# Nanobody variants against ClpS

The target is the bacterial ATP-dependent Clp protease adapter protein ClpS.

Target sequence: MTRKIQNQNSLDGQLSTAEKTETKSPSMYRVVLINDDYTPMDFVVWLIQTVFFKPEEEATLLMLDVHQKGRGICGIYPYDVARTKVMQVKELTQKHEHPLECIMEVET

Starting nanobody, numbered sequentially along its chain: QLQLVESGGGLVQAGGSMRLSCAASGSVGSYADGWHRQAPGKQRELVAAILGGVTAYDDSVKGRFTISRDNTKNTVYLQMNSLKVEDTAVYYCARFILDGGGRWYWGQGTQVTVSS

The predicted pose of the binder on its target:
């Protein structure tokens, strides 16, 4: 099985053409819900509990924050986990036919 | 009918502290209580909320403000420490009731003015 990063003709795979990035920790990502005027508030609470494993009280306060501020952070995760959470939200919102948007952003 | 009455506002110097109170009257059950504020020329924003002992804060006040609730008095408090001129606003007590599709009930507001 061939790795994409190995473009070398030789066995010097010690040093690839990889960017000389500093040895920093991998980026973390915030998963963010975006408010809309159509998605029912109780669906948003249920979705937060289901996808982000928050108890009802915390999910309700987060839903209110999203409603009031236009957006809210549901969790902070490594890239692969954040991507999975966004996809899970998209699957549920599509299944239940709600326009609720979910995005991921680099946590700074 | 649910009524919310704020008290405790006024003038305070930057770096000072102030405690706001919100007394609720009426028999409507509470689902979440909160404090909002509206500075001149800005939209009203949620500052702090509390439900069942769980609290949430806007980043701009985290670590400086504390929301609390006394269920026996049906009263919600906002302790504001290390006040900044930017905290100047009308502060509104609010109660959110999820039953019936979600509704906010608002107090009339109390002015907080932070002088430099």
């Amino acid at each position: 099985m061939t790795r994409k990063i190995q473009n070398q003709n030789s066995l010097d795979g010690q040093l690839s053409t990889a960017e000389k990035t500093e040895t920093k920790s991998p980026s973390m990502y915030r998963v963010v819900l975006i408010n809309d005027d159509y998605t029912p508030m109780d669906f948003v609470v249920w979705l937060i509990q289901t996808v982000f494993f928050k108890p009802e009280e915390e999910a309700t306060l987060l839903m209110l924050d999203v409603h009031q501020k236009g957006r809210g952070i549901c969790g902070i995760y490594p890239y692969d986990v954040a991507r999975t959470k966004v996809m899970q939200v998209k699957e549920l919102t599509q299944k239940h036919e709600h326009p609720l948007e979910c995005i991921m952003e680099v946590e700074t | 009918q649910l009524q919310l009455v704020e008290s405790g506002g006024g003038l305070v110097q930057a770096g000072g502290s102030m405690r706001l109170s919100c007394a609720a009257s009426g028999s409507v059950g509470s689902y979440a209580d909160g404090w909002h504020r509206q500075a001149p020329g800005k939209q009203r924003e949620l500052v702090a909320a509390i439900l069942g002992g769980v609290t949430a804060y806007d980043d701009s006040v985290k670590g400086r403000f504390t929301i609390s609730r006394d269920n026996t008095k049906n009263t919600v408090y906002l302790q504001m420490n290390s006040l900044k001129v930017e905290d100047t606003a009308v502060y509104y007590c609010a109660r959110f009731i999820l039953d019936g599709g979600g509704r906010w009930y608002w107090g009339q507001g109390t002015q907080v003015t932070v002088s430099s």

All structures and binding effects described here are computed, not measured.

## Around target Met41, Leu61 and Leu64

Mutating binder phenylalanine 96 to methionine gives a complex predicted to be looser than that of the starting design. Phe96, in CDR3, rests against target Met41, Met63 and Leu64, whereas the variant cannot be placed reliably on the target. Methionine is also hydrophobic, but a flexible chain may be a poor substitute for a rigid, flat ring.

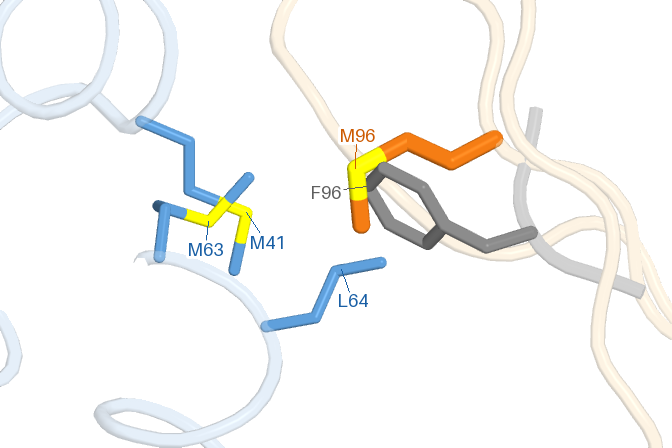
Phenylalanine 96 to methionine beside target Met41, Met63 and Leu64, with the old side chain gray, the new one orange and target residues blue. Here and below, any dashes link polar atoms that lie close in one sampled model; the text goes by what most predictions agree on, which may be fewer bonds.

With isoleucine 50 to methionine and leucine 51 to isoleucine in CDR2, the binder is predicted to underperform the starting design. Binder Ile50 only grazes target Leu61, while Leu51 lies across target Glu57, Thr60 and Leu61. Isoleucine branches closer to the backbone than leucine and might fit less well, but no dependable pose emerges, and either mutation could be responsible.

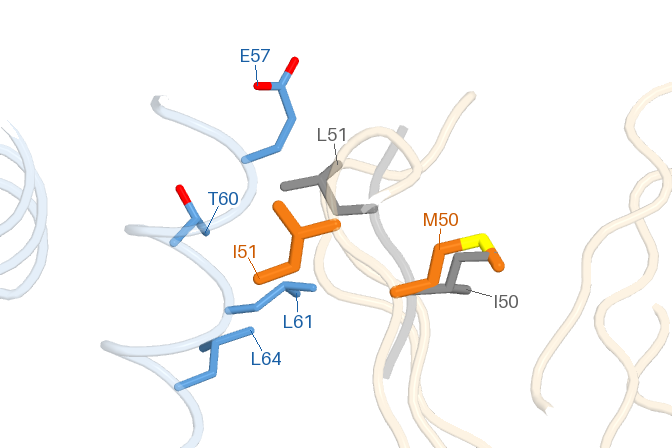
Isoleucine 50 to methionine and leucine 51 to isoleucine, overlaid on the earlier pose beside target Glu57, Thr60, Leu61 and Leu64.

Applied to the starting design, alanine 32 to valine in CDR1 is predicted to favor binding. Alanine scarcely reaches target Leu61 and Leu64, but valine settles against both, and binder Leu98 gains contact with target Met41. The two extra methyl groups probably fill a small hydrophobic gap. This variant becomes the best design so far.

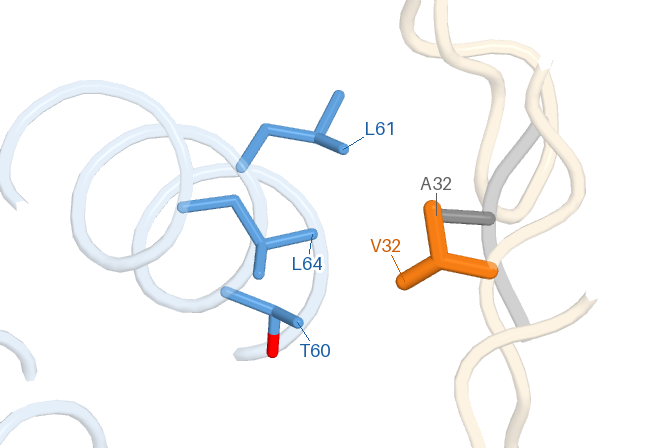
Alanine 32 to valine beside target Thr60, Leu61 and Leu64.

## Near the target's acidic Asp42 and Glu57

The variant combining glycine 52 to isoleucine with tyrosine 57 to arginine, both in CDR2, has far lower predicted affinity than the best design so far. Binder Gly52 only brushes target Glu57, and binder Tyr57 has no consistent partner. The variant has no reliable pose, so contacts do not explain the loss. Either mutation might disturb the shape of the loop.

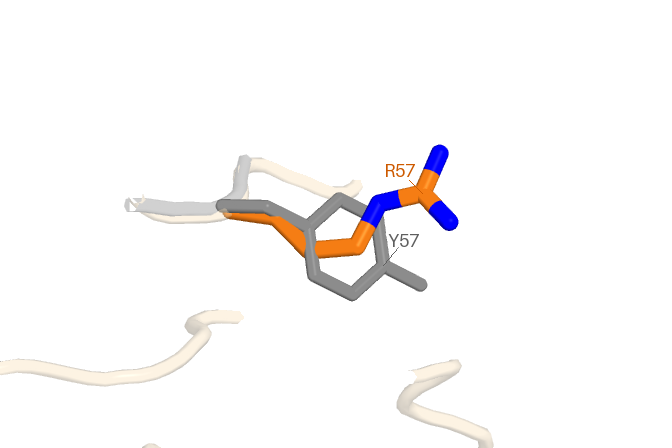
Tyrosine 57 to arginine, overlaid on the earlier pose, with no target residue near enough to draw.

Serine 30 to arginine in CDR1, together with valine 54 to alanine in CDR2, brings a large gain in predicted affinity. Serine has no regular partner, whereas the long, positive arginine forms a salt bridge with target Asp42. Binder residue 54 keeps target Glu57 and trades Leu61 for Glu58.

CDR3 adjusts too: Phe96 exchanges target Met63 for His67, Leu98 moves from target Met41 to Thr60, and Trp104 gains a hydrogen bond to target Gln68. Charge pairing is a plausible explanation, but neither mutation is tested alone. Both are carried forward.

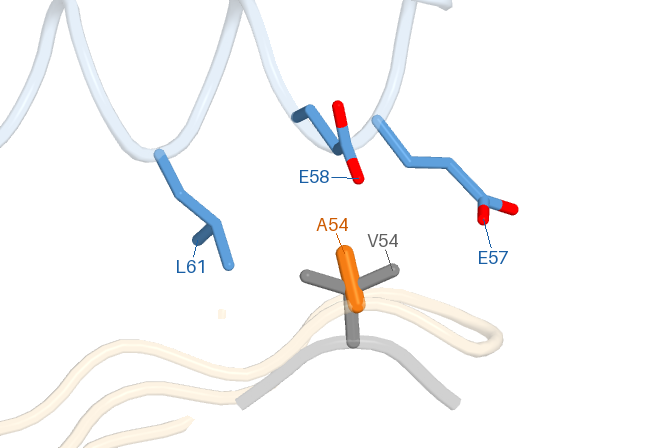
Valine 54 to alanine beside target Glu57, Glu58 and Leu61.

## Target Met41 and the helix from Thr60 to Gln68

The complex bearing phenylalanine 96 to tyrosine and glycine 102 to valine, both in CDR3, is expected to be much looser than with the best design so far. Val102 meets target Met41, which glycine hardly reaches, but Tyr96 loses target Met41 and His67, keeping only Leu64. Binder Trp104 also loses target Leu64 and its hydrogen bond to Gln68. The added hydroxyl may suit this nonpolar patch poorly, or valine may constrain the loop.

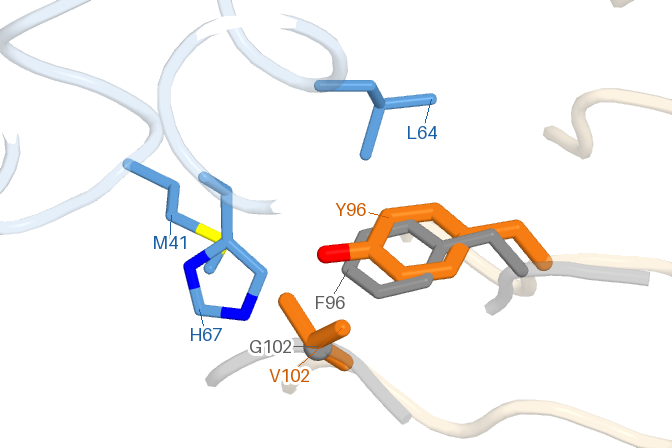
Phenylalanine 96 to tyrosine and glycine 102 to valine beside target Met41, Leu64 and His67.

With leucine 51 to asparagine and phenylalanine 96 to isoleucine, the binder is predicted to fall far short of the best design so far. Asn51 keeps leucine's neighbors and adds a hydrogen bond to target Thr60, while Ile96 loses target His67. The backbone of binder Gly101 gains hydrogen bonds to target Met41 and Asp42. However, binder Val32 slips from target Leu61 and Leu64 to Thr60, and binder Ala54 loses target Glu58. The new hydrogen bonds apparently cannot repay the lost packing.

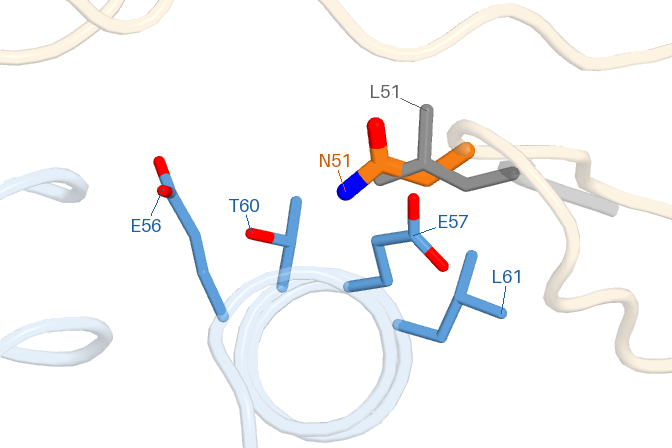
Leucine 51 to asparagine beside target Glu56, Glu57, Thr60 and Leu61.

Applied together, alanine 56 to phenylalanine in CDR2 and tryptophan 104 to asparagine in CDR3 strongly disfavor predicted binding. Phe56 keeps target Leu61 and also reaches Asp65. Tryptophan covers target Leu64 and Gln68 and hydrogen-bonds to the latter, but the small asparagine only skims Gln68, which binder Leu46 also leaves. Losing the broad indole ring is a likely cost, although the bulk of Phe56 may contribute.

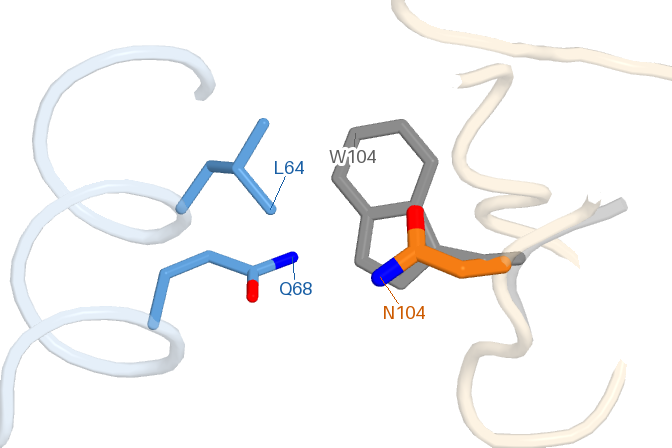
Tryptophan 104 to asparagine beside target Leu64 and Gln68.

The predicted affinity of the valine 32 to methionine variant drops sharply. Binder Val32 sits against target Leu61 and Leu64, and with methionine no trustworthy pose is found. Since alanine also does worse than valine, the site appears selective for size, with alanine too short and methionine too long.

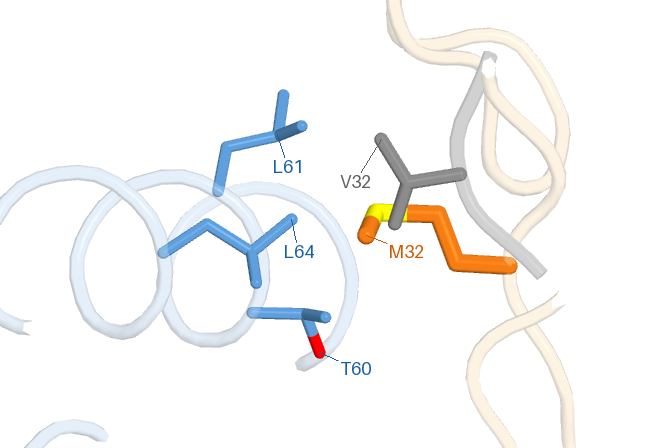
Valine 32 to methionine beside target Thr60, Leu61 and Leu64.

## CDR1 and CDR2 beside the acidic residues

Leucine 51 to phenylalanine, paired with glycine 52 to leucine, brings a loss in predicted affinity. Phe51 touches the same target residues as leucine, and Leu52 makes fuller contact with target Glu57 than glycine does. Yet binder Val32 loses target Leu61, and binder Ala54 loses target Glu58. The bulkier loop may hold its neighbors away from the surface.

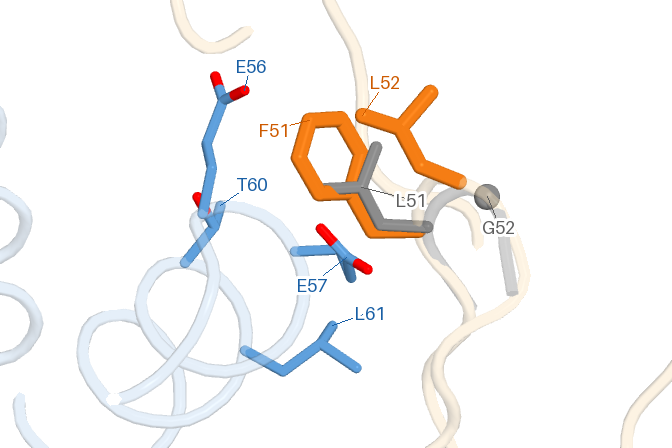
Leucine 51 to phenylalanine and glycine 52 to leucine beside target Glu56, Glu57, Thr60 and Leu61.

The complex with binder arginine 30 to glutamate and alanine 54 to asparagine is predicted to be far looser than with the best design so far. The binder adopts a different pose. Glu30 contacts target Pro40 and Met41 and hydrogen-bonds to the backbone of Met41 and Asp42, but the salt bridge gives way to two nearby negative charges. Asn54 leaves target Glu57 and Glu58 to hydrogen-bond with Glu56. Repulsion plausibly contributes, though the two mutations cannot be separated.

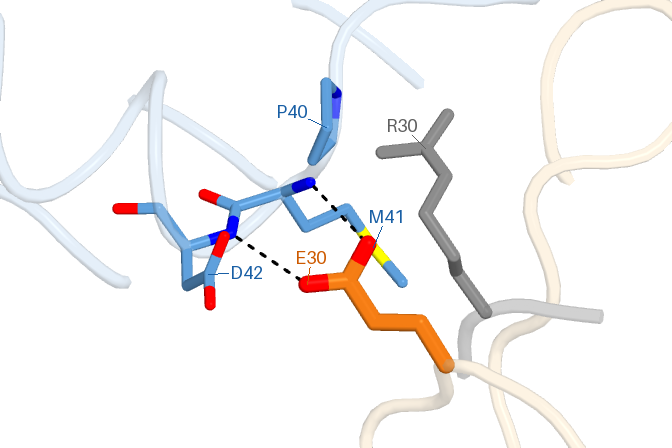
Arginine 30 to glutamate beside target Pro40, Met41 and Asp42, with the old binder overlaid on the new pose.

With alanine 49 to valine and leucine 51 to glutamine in CDR2, the binder is expected to trail the best design so far by a wide margin. Val49 gains firmer contact with target Leu61, while Gln51 hydrogen-bonds to target Thr60 but gives up Glu57 and Leu61. Binder Ala54 and Leu98 pick up target Leu61 and Met63, respectively. Against that, binder Leu46 leaves target Gln68, binder Ala56 leaves target Leu61, and the salt bridge from binder Asp58 to target Lys69 breaks. As with asparagine, a polar residue 51 seems a poor trade for leucine, though neither is tested alone.

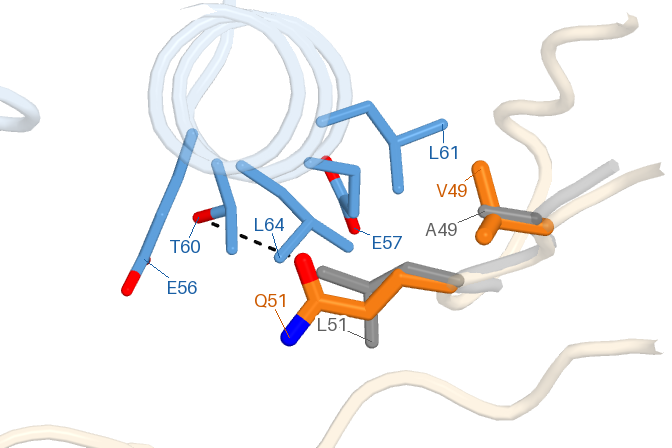
Alanine 49 to valine and leucine 51 to glutamine beside target Glu56, Glu57, Thr60, Leu61 and Leu64.

## CDR3 over target Leu64

On its own, binder phenylalanine 96 to histidine is predicted to strongly disfavor binding. His96 keeps target Leu64 but loses Met41 and His67. Target Gln68 gains contact with the binder's framework His36 but loses its hydrogen bond to binder Trp104. An aromatic ring is apparently not enough here, and histidine's is probably too small or too polar.

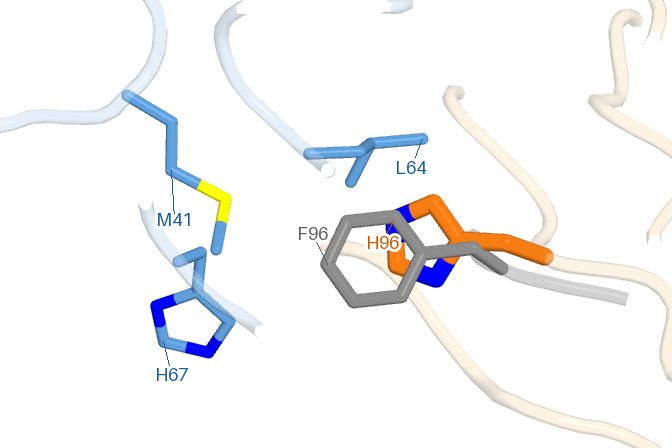
Phenylalanine 96 to histidine beside target Met41, Leu64 and His67.

Predicted affinity falls steeply for the variant with aspartate 58 to alanine in CDR2 and phenylalanine 96 to tryptophan. Trp96 retains target Met41, Leu64 and His67, whereas Ala58 cannot form the salt bridge to target Lys69. The missing charge pair is the visible loss, but an unchanged set of neighbors does not prove that the larger ring fits equally well.

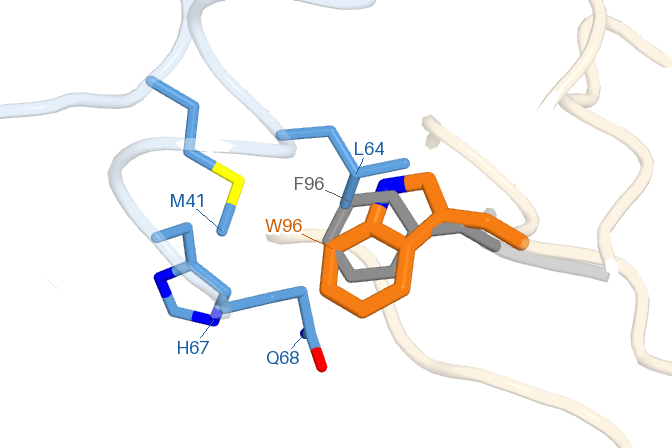
Phenylalanine 96 to tryptophan beside target Met41, Leu64, His67 and Gln68.

Valine 32 to alanine, combined with leucine 98 to phenylalanine in CDR3, gives a loss in computed affinity. Phe98 keeps target Thr60 and adds Leu64, and binder His36 meets target Gln68, but Ala32 again hardly reaches target Leu61 and Leu64. Given the earlier single mutation at binder position 32, reopening that gap probably outweighs anything the new ring offers.

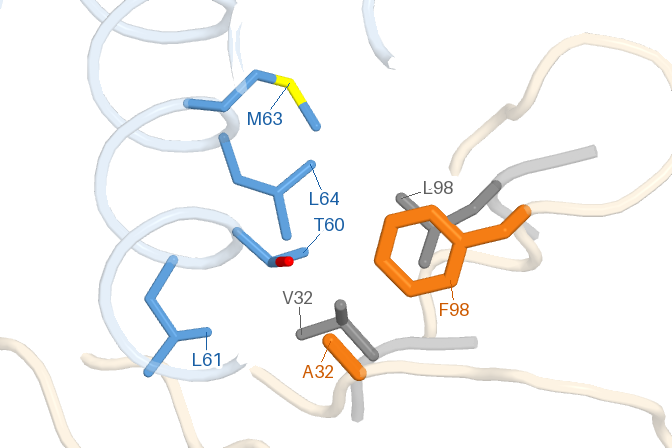
Valine 32 to alanine and leucine 98 to phenylalanine beside target Thr60, Leu61, Met63 and Leu64.

## The borders of target Leu61 and Met41

The complex bearing binder alanine 56 to serine and glycine 102 to lysine is predicted to be tighter than with the best design so far. Serine keeps alanine's contact with target Leu61. Lys102 lies against target Met41 and forms a salt bridge with Asp42, although binder Phe96 loses target His67. Lysine's hydrocarbon stem and charged tip seem well matched to adjacent nonpolar and acidic residues, but serine may share the credit. Both mutations are carried forward.

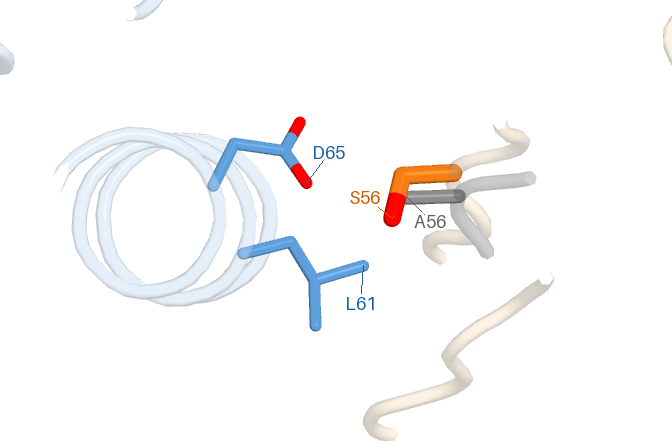
Alanine 56 to serine beside target Leu61 and Asp65.

With valine 32 to threonine in CDR1 and threonine 55 to tyrosine in CDR2, the binder is predicted to greatly underperform the best design so far. Thr32 still meets target Leu61 and Leu64, and binder residue 55 still only grazes Leu61, but binder Ser56 loses that leucine. These small changes hardly explain so large a loss. Threonine resembles valine in shape, so one possibility is the cost of burying its hydroxyl between leucines.

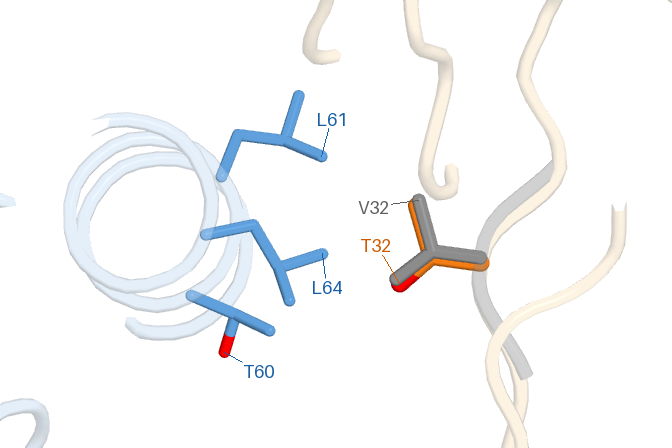
Valine 32 to threonine beside target Thr60, Leu61 and Leu64.

## The interface as a whole

The best design overall carries serine 30 to arginine, alanine 32 to valine, valine 54 to alanine, alanine 56 to serine and glycine 102 to lysine. It is predicted to bind far better than the starting design, and its interface is modelled with confidence. In this model, binder Arg30 pairs with target Glu56, while binder Lys102 takes target Asp42.

Final sequence: QLQLVESGGGLVQAGGSMRLSCAASGSVGRYVDGWHRQAPGKQRELVAAILGGATSYDDSVKGRFTISRDNTKNTVYLQMNSLKVEDTAVYYCARFILDGGKRWYWGQGTQVTVSS

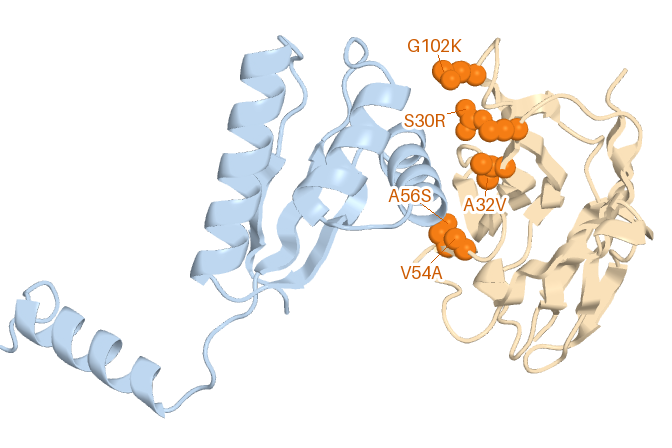
The final complex, with the target pale blue, the binder pale orange and side chains that differ from the start as orange spheres.

The predictions favor a binder that covers target Met41, Leu61 and Leu64 with closely fitted hydrophobic side chains. Single mutations support a compact valine at binder position 32 and phenylalanine at 96. Paired mutations suggest keeping binder Leu51 against target Leu61, and binder Trp104 against target Leu64 and Gln68. Around this center, the favored design offers complementary charges: Arg30 and Lys102 for the target's acidic residues, and Asp58 for target Lys69. Binder positions 52, 54 and 56 stay small.

The predictions argue against methionine at binder positions 32 and 96 and, mostly on the evidence of paired mutations, against polar groups at 32, 51 and 96 or a negative charge at 30. They also disfavor extra bulk or hydrogen bonds gained at the expense of existing hydrophobic packing.